Designing a minibinder against a DUF47 domain-containing protein

Our target is a DUF47 domain-containing protein from Coriobacteriia.

Target sequence: MLGKPKEDVFYTMFREFGDKIVETAEEYAVIMEGYPETAARIPQMKVYERECDEKVQHIMKELYASFVTPFEREDISDLALRLDDIVDGMNSVAERLDLFNVDDTRKEAMQLAELTLRACKTVQEMLSILSDYKKDPTVMEKAIAVGHVEDEGDLIYHNALSRLFRDEMPGRHTVAWLRIFDRMETVLDSCDDAAGVVRSVVMKNA

Starting minibinder: MRRSRRDEEEIFELFRELLSGDFSEKDIERFFRRLFRTKDAVRLFSKLLQEFIPSGELFFEFRRVYKEVRREARR

Modelled complex:
Amino acid sequence: MLGKPKEDVFYTMFREFGDKIVETAEEYAVIMEGYPETAARIPQMKVYERECDEKVQHIMKELYASFVTPFEREDISDLALRLDDIVDGMNSVAERLDLFNVDDTRKEAMQLAELTLRACKTVQEMLSILSDYKKDPTVMEKAIAVGHVEDEGDLIYHNALSRLFRDEMPGRHTVAWLRIFDRMETVLDSCDDAAGVVRSVVMKNA
Amino acid sequence: MRRSRRDEEEIFELFRELLSGDFSEKDIERFFRRLFRTKDAVRLFSKLLQEFIPSGELFFEFRRVYKEVRREARR
Repeated sequence: MLGKPKEDVFYTMFREFGDKIVETAEEYAVIMEGYPETAARIPQMKVYERECDEKVQHIMKELYASFVTPFEREDISDLALRLDDIVDGMNSVAERLDLFNVDDTRKEAMQLAELTLRACKTVQEMLSILSDYKKDPTVMEKAIAVGHVEDEGDLIYHNALSRLFRDEMPGRHTVAWLRIFDRMETVLDSCDDAAGVVRSVVMKNA
Repeated sequence: MRRSRRDEEEIFELFRELLSGDFSEKDIERFFRRLFRTKDAVRLFSKLLQEFIPSGELFFEFRRVYKEVRREARR
């Protein structure tokens, strides 16, 4: 790569993590939009989850080897774990479609998957400028925006549950979708958790 | 209040003991079940990983069991 002075390695690792999170969320949205026809794509989610575990391991190894870090070491490791929760959650949702032998889809699942992709893109943008957190208010603005996407998801999730329990479907269908929707809402919570670490980092340096 | 420090010290000692001997997946599961009873379990685990990073395939086994127990910890 043509080089300017390189940023601290932790910022590079977080940018690459954010890129992978969006790549995962794009696949997740494709799966949810076309399920059950997209069922064959589900194993790819595990590949992304393994790759993100490797990114966590890399970050932790670098922390162990580093005497000086760009922000608090506990925040770096916390952020890495929160980012991995996002990908782990998306993989868990996709795995549950197969595990529970779901053969339909619900419109709220498509809506939540699109919101998750939007949240992940906002997380990616936040991470891409994280090195400027002391001086660029855009870092905080993106971190707050993730929370707004999660708030929107909460409303869709509540509507999803309300409609699910009004539908006259077999109990096993209701239980399966309840568990899937719960996981989808947790993915959005994980996005906000990661953003919350960044908001805390910015606030500590205000 | 020192309750969270006492939990932290207990969890660190349990992890240290786990890594110092022969352990099974069941031992790892028991550790994470104890961890997820604590407040701020994810942050506490992030502290553990800074001091006691398993390497290679062992790291992935710890992470797999961590994720399984975390998913089972109901809201």

Every structure and binding outcome here is a computed prediction, not a measurement.

We begin with K67R, at a lysine in the binder's fourth helix that forms salt bridges with the target's E49, D53 and D84 and rests against its D88. The mutation is predicted to weaken binding, so we keep the starting design. No reliable bound structure emerges. Since the charge is preserved, arginine's larger, flatter tip may fit this acidic cluster less well.

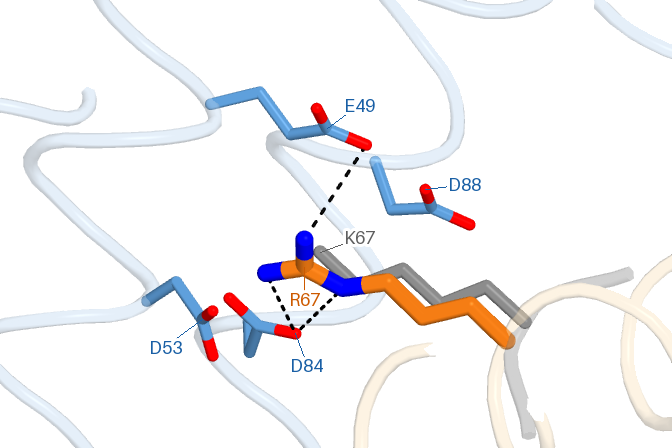
K67R near the target's E49, D53, D84 and D88, with the old side chain gray, the new one orange and target residues blue. Each close-up shows one of several predicted models, with close polar atoms joined by dashes; only those that persist from model to model count as bonds in the text.

Next comes S55N, at a binder loop serine that only grazes the target's Q57. Predicted binding strengthens, and this becomes the running best. The asparagine just brushes the target's Y64, which hardly explains the gain. Contacts shift elsewhere, so the loop may be changing how the binder sits.

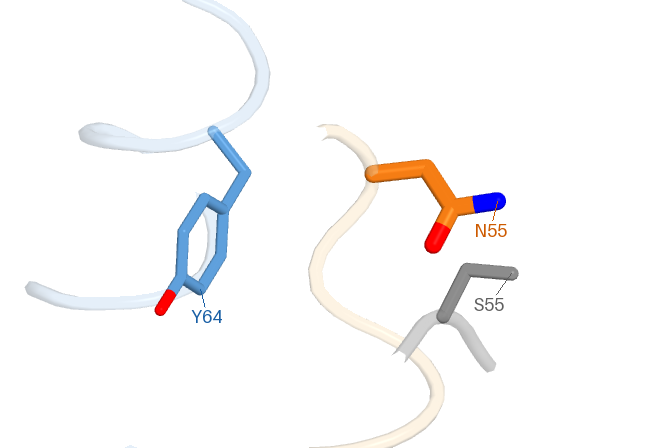
S55N near the target's Y64, with the old binder overlaid on the new pose.

Now consider V42D+F60M+K67R. The binder's V42, in its third helix, lies against the target's L81 and R82; F60, in the fourth, meets the target's Q57; and K67 holds its acidic cluster. This candidate is predicted to weaken binding greatly, with no dependable pose, and we drop it. A charge beside a leucine could be costly, and K67R has already fared poorly, but we cannot divide the blame.

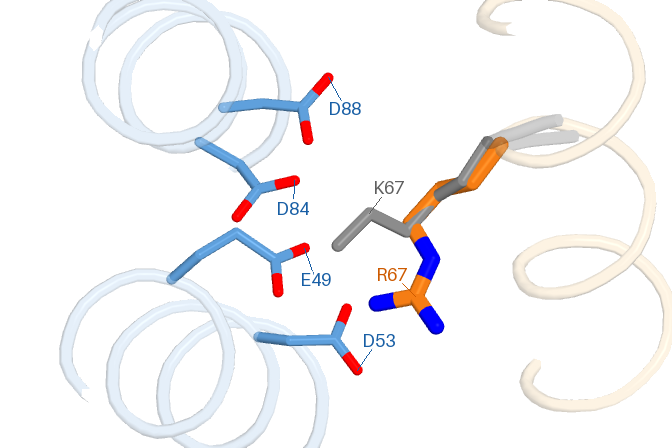
K67R overlaid on the earlier pose, by the target's E49, D53, D84 and D88.

Q50M replaces a third-helix glutamine that leans on the target's R73 and E74. Binding is predicted to weaken sharply, and the glutamine stays. With no trustworthy complex to inspect, the cause is unclear.

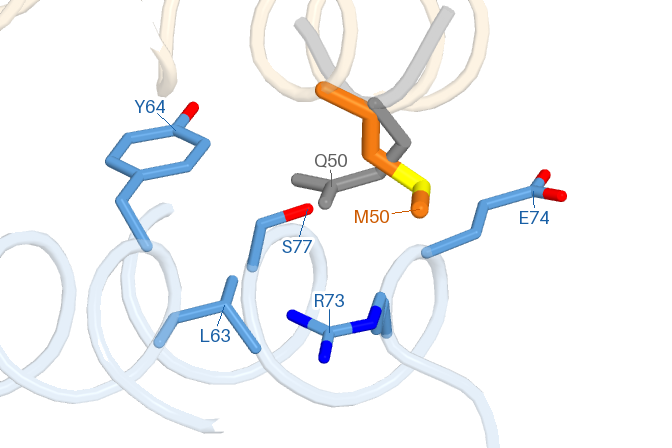
Q50M overlaid on the earlier pose, by the target's L63, Y64, R73, E74 and S77.

With V42M, we lengthen the side chain facing the target's L81 and R82. The prediction is much weaker binding, so we leave it out. The position remains hydrophobic, yet the binder finds no convincing placement, and the contacts cannot tell us why.

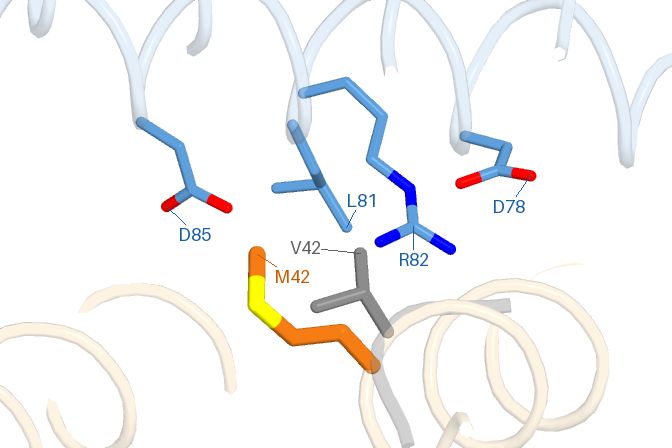
V42M overlaid on the earlier pose, by the target's D78, L81, R82 and D85.

R64K alters a fourth-helix arginine that has no consistent partner on the target. It is predicted to weaken binding and is set aside. The lysine has no partner either, so the interface offers no explanation.

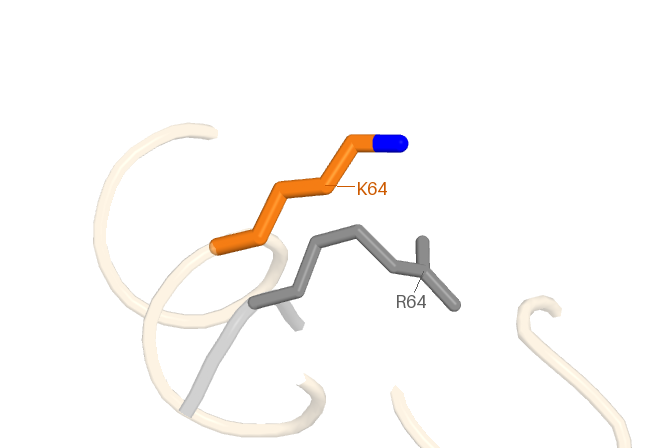
R64K, with no target residue near enough to draw.

Take K47V+Q50D+F60Y+R71K. The binder's K47 rests on the target's E74, Q50 on R73 and E74, and F60 on Q57, while the binder's R71 pairs with D88 but lies near the positive K46. Together these mutations are predicted to weaken binding severely, and none is kept. No credible pose results. Removing a positive charge and adding a negative one beside the target's E74 may be part of the trouble.

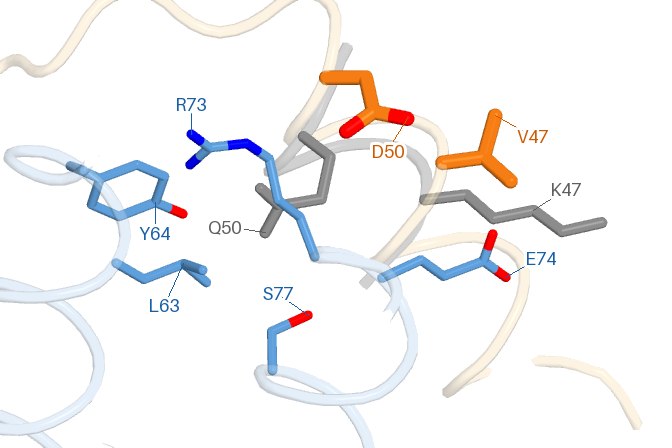
Q50D and K47V overlaid on the earlier pose, by the target's L63, Y64, R73, E74 and S77.

In D40K+L49A+Q50E+F59E, we start from a binder loop aspartate, D40, paired with the target's R82. The binder's L49 skims the target's M60 and Y64, Q50 meets R73 and E74, and F59 covers V56, M60 and Y64. Predicted binding weakens drastically, and we discard the set. Without a reliable structure we can only infer causes: D40K turns attraction into repulsion, and F59E puts a charge on a hydrophobic patch.

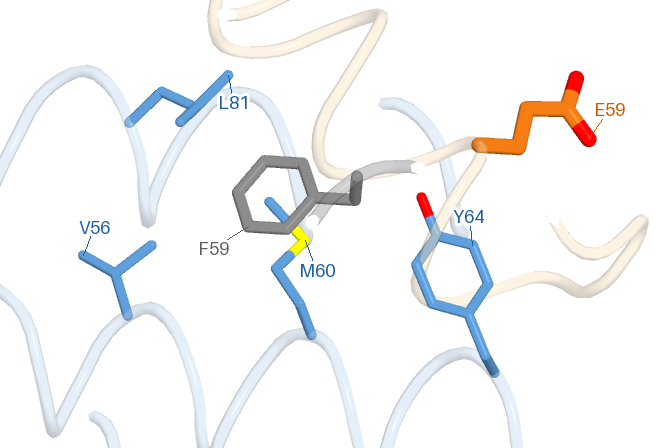
F59E overlaid on the earlier pose, by the target's V56, M60, Y64 and L81.

We turn to V42M+R63Y+R71K. The binder's V42 sits on the target's L81 and R82, R63 forms salt bridges with the target's D53 and D84, and R71 forms one with D88. This combination is predicted to strengthen binding, giving a new running best. The binder's M42 keeps the valine's partners, and K71 pairs with the target's E95. The new Y63 hydrogen-bonds to the target's D53 while lying against V56, Q57 and L81, and the binder's F45 and Y66 now reach L81 too. Tyrosine plausibly suits this border between acidic and hydrophobic surface, though we have not tested it alone. Notice that V42M, so costly by itself, is tolerated in this company.

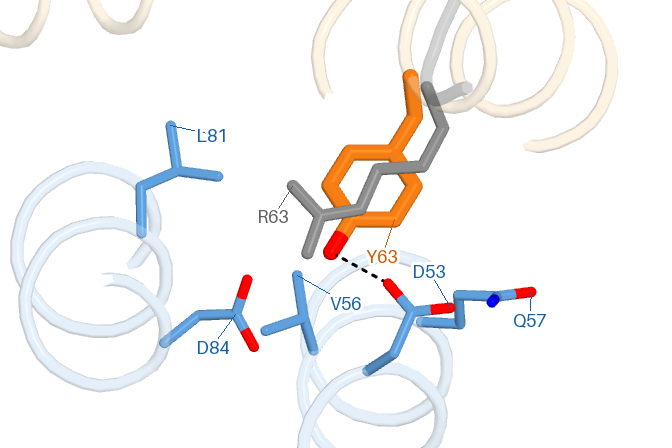
R63Y among the target's D53, V56, Q57, L81 and D84.

R75A shortens the binder's terminal residue, which only brushes the target's R96, R179 and R183. Binding is predicted to stay about the same, and the running best stands. Alanine still grazes R96 and R183, suggesting that these glancing contacts matter little.

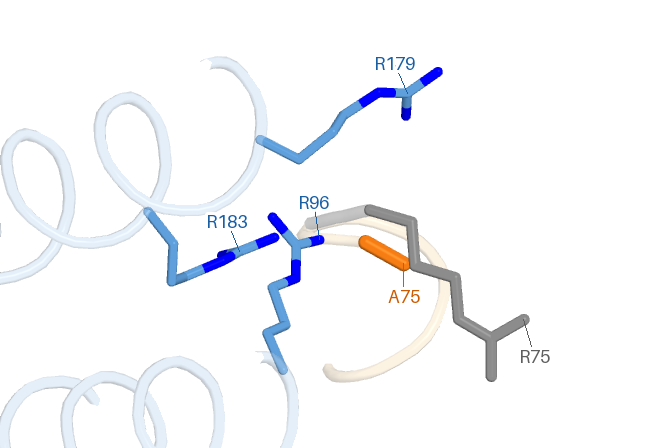
R75A near the target's R96, R179 and R183.

For Q50Y+I53F+F60M+Y66F, recall that the binder's Q50 touches the target's R73 and E74, and F60 touches Q57. The binder's loop residue I53 holds the target's Y64 through packing and a backbone hydrogen bond, and Y66 lies on L81. The set is predicted to weaken binding substantially and is not adopted. The binder's M60 adds the target's K61 and F66 retains L81, but Y50 loses E74 and F53 keeps only the hydrogen bond. The binder's D40 also loses the target's R82, and its S46 loses D78. Perhaps the bulky rings unseat the third helix.

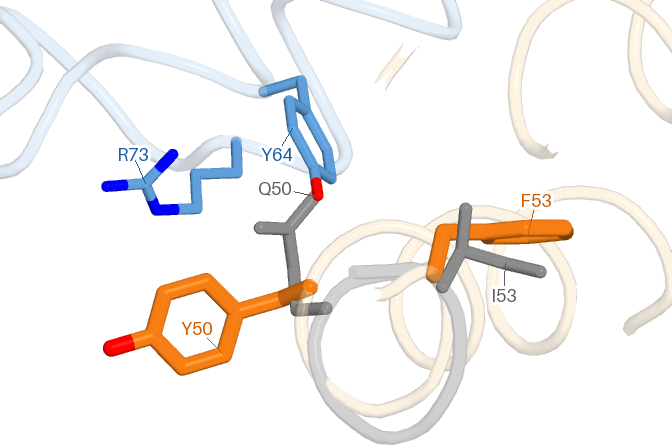
Q50Y and I53F by the target's Y64 and R73, with the old binder overlaid on the new pose.

We revisit R64K, where the binder's arginine still has no regular target contact. This time predicted binding is essentially unchanged, and we retain arginine. Lysine again finds no partner, so neither test suggests anything to gain from it.

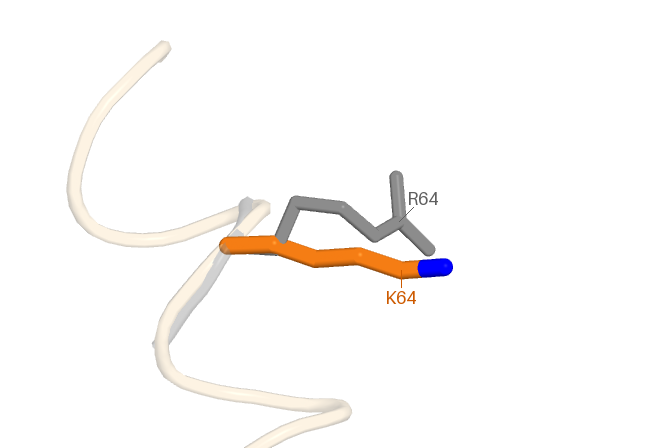
R64K in the current binder, with no target residue near enough to draw.

S46Y changes a third-helix serine that hydrogen-bonds to the target's S77 and the backbone of D78, and nestles against D78. A large weakening of binding is predicted, so serine remains. The complex no longer has a dependable pose, probably because the helices approach too closely here to admit a ring.

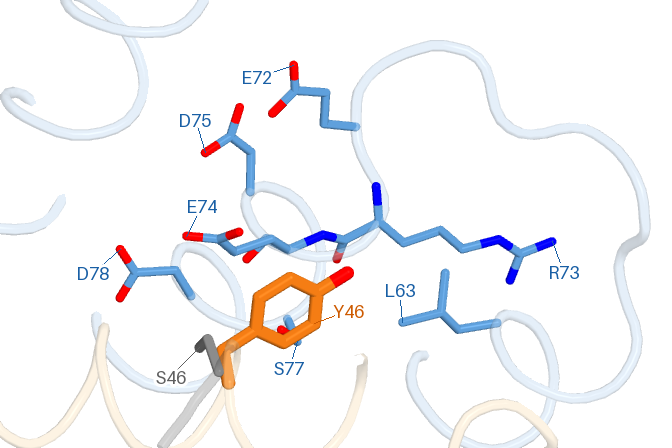
S46Y overlaid on the earlier pose, by the target's L63, E72, R73, E74, D75, S77 and D78.

Now we return to Q50M, with the glutamine still against the target's R73 and E74. Here it is predicted to strengthen binding and joins the running best. Methionine keeps both partners and reaches the target's L63 and Y64, a likely benefit of its flexible, nonpolar chain. Given its earlier failure, that benefit seems to depend on the arrangement that came with V42M+R63Y+R71K.

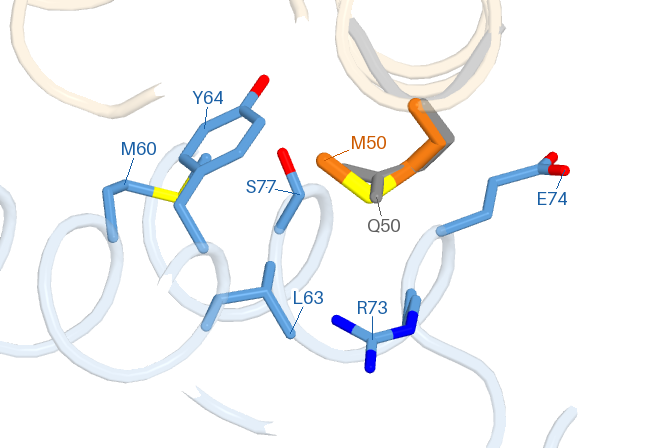
Q50M among the target's M60, L63, Y64, R73, E74 and S77.

F59W enlarges the fourth-helix ring lying on the target's M60 and Y64. The mutation leaves predicted binding roughly where it was, and we keep phenylalanine. Tryptophan adds the target's Q57, but the binder's K71 loses its salt bridge to E95, so gains and losses may cancel.

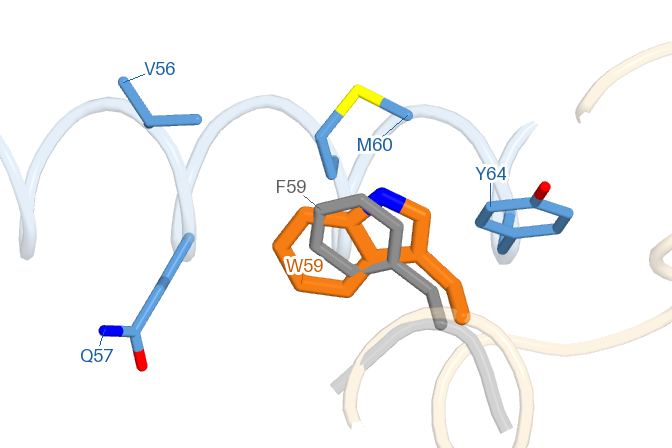
F59W by the target's V56, Q57, M60 and Y64.

Consider L49S+G56P+F59W+R75A. The binder's L49 makes a backbone hydrogen bond to the target's Y64, and G56, early in the fourth helix, grazes that same tyrosine. The binder's F59 covers the target's M60 and Y64, and R75 skims R96 and R183. Binding is predicted to strengthen, and all four mutations enter the running best. The binder's S49 preserves the backbone bond, P56 rests on the target's K61 and Y64, and W59 spans V56, M60, Y64 and L81, while A75 remains peripheral. Proline may both add surface and steady the start of the helix. F59W and R75A were each neutral alone, so the gain probably involves L49S, G56P or cooperation within the set.

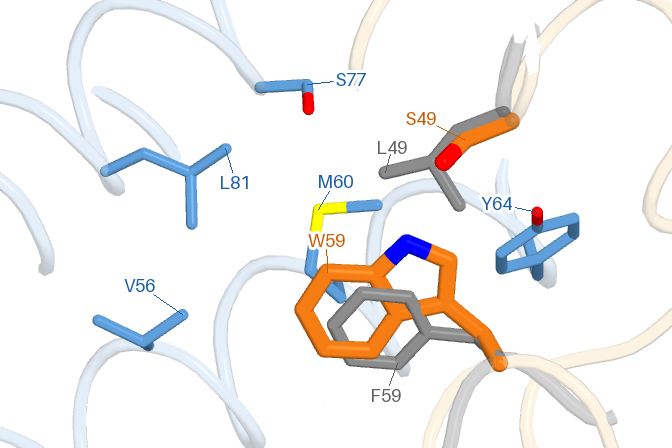
F59W and L49S by the target's V56, M60, Y64, S77 and L81.

Then we have M42E+K47R+P56Q+K71N. The binder's M42 touches the target's L81, R82 and D85, K47 touches E74, P56 touches K61 and Y64, and K71 lies near the target's K46. These mutations are predicted to weaken binding greatly and are not carried forward. The binder's R47 and Q56 keep the old partners, and N71 grazes the target's D88. The binder's E42 pairs with the target's R82, but gives up L81 and sits near the negative D85. Meanwhile, the binder's D40 loses R82, and W59 loses the target's V56 and L81. The new salt bridge may be poor compensation for lost hydrophobic packing.

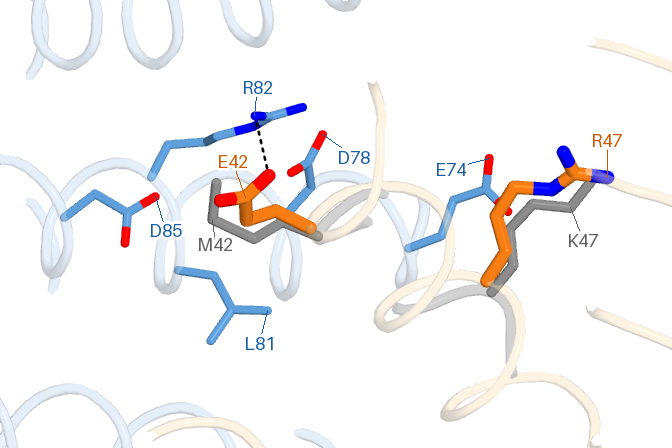
M42E and K47R by the target's E74, D78, L81, R82 and D85.

The best design overall carries V42M+L49S+Q50M+S55N+G56P+F59W+R63Y+R71K+R75A. It is predicted to bind far more strongly than the start, with a confidently modelled interface.

Final sequence: MRRSRRDEEEIFELFRELLSGDFSEKDIERFFRRLFRTKDAMRLFSKLSMEFIPNPELWFEFYRVYKEVRKEARA

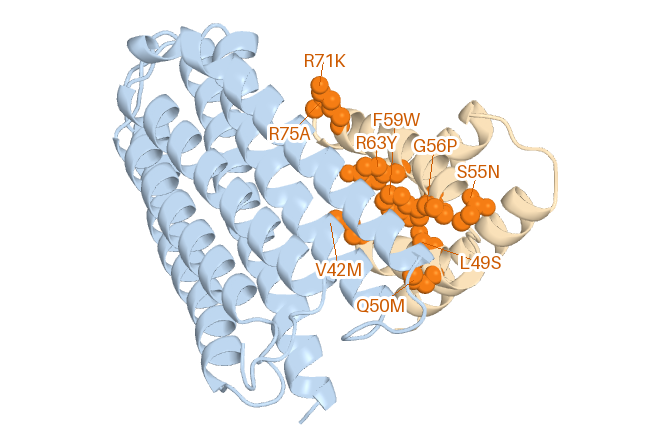
The final complex, with the target pale blue, the binder pale orange and side chains that differ from the start as orange spheres.

So what does this target want? The predictions favor covering its V56, M60, L63, Y64 and L81 with largely nonpolar side chains. On the binder, that means an aromatic ring at 59, tyrosine at 66 and, in the right surroundings, methionines at 42 and 50, with I53 and P56 against the target's Y64. Tyrosine at binder position 63 suits the edge of this patch, where it also hydrogen-bonds to the target's D53 and D84.

Around that core, the predictions favor a small serine at binder position 46, against the target's S77 and D78, and lysine at 67, facing the target's E49, D53, D84 and D88. The best design also pairs its D40 with the target's R82, its R43 with E74, and its R70 and R74 with D85. They disfavor a bulky ring at binder position 46 and arginine at 67. Acidic residues at 42, 50 or 59 also look risky, although they were tried only in combinations. Above all, judge each mutation in context, because one predicted to weaken binding in one design can be predicted to strengthen it in another.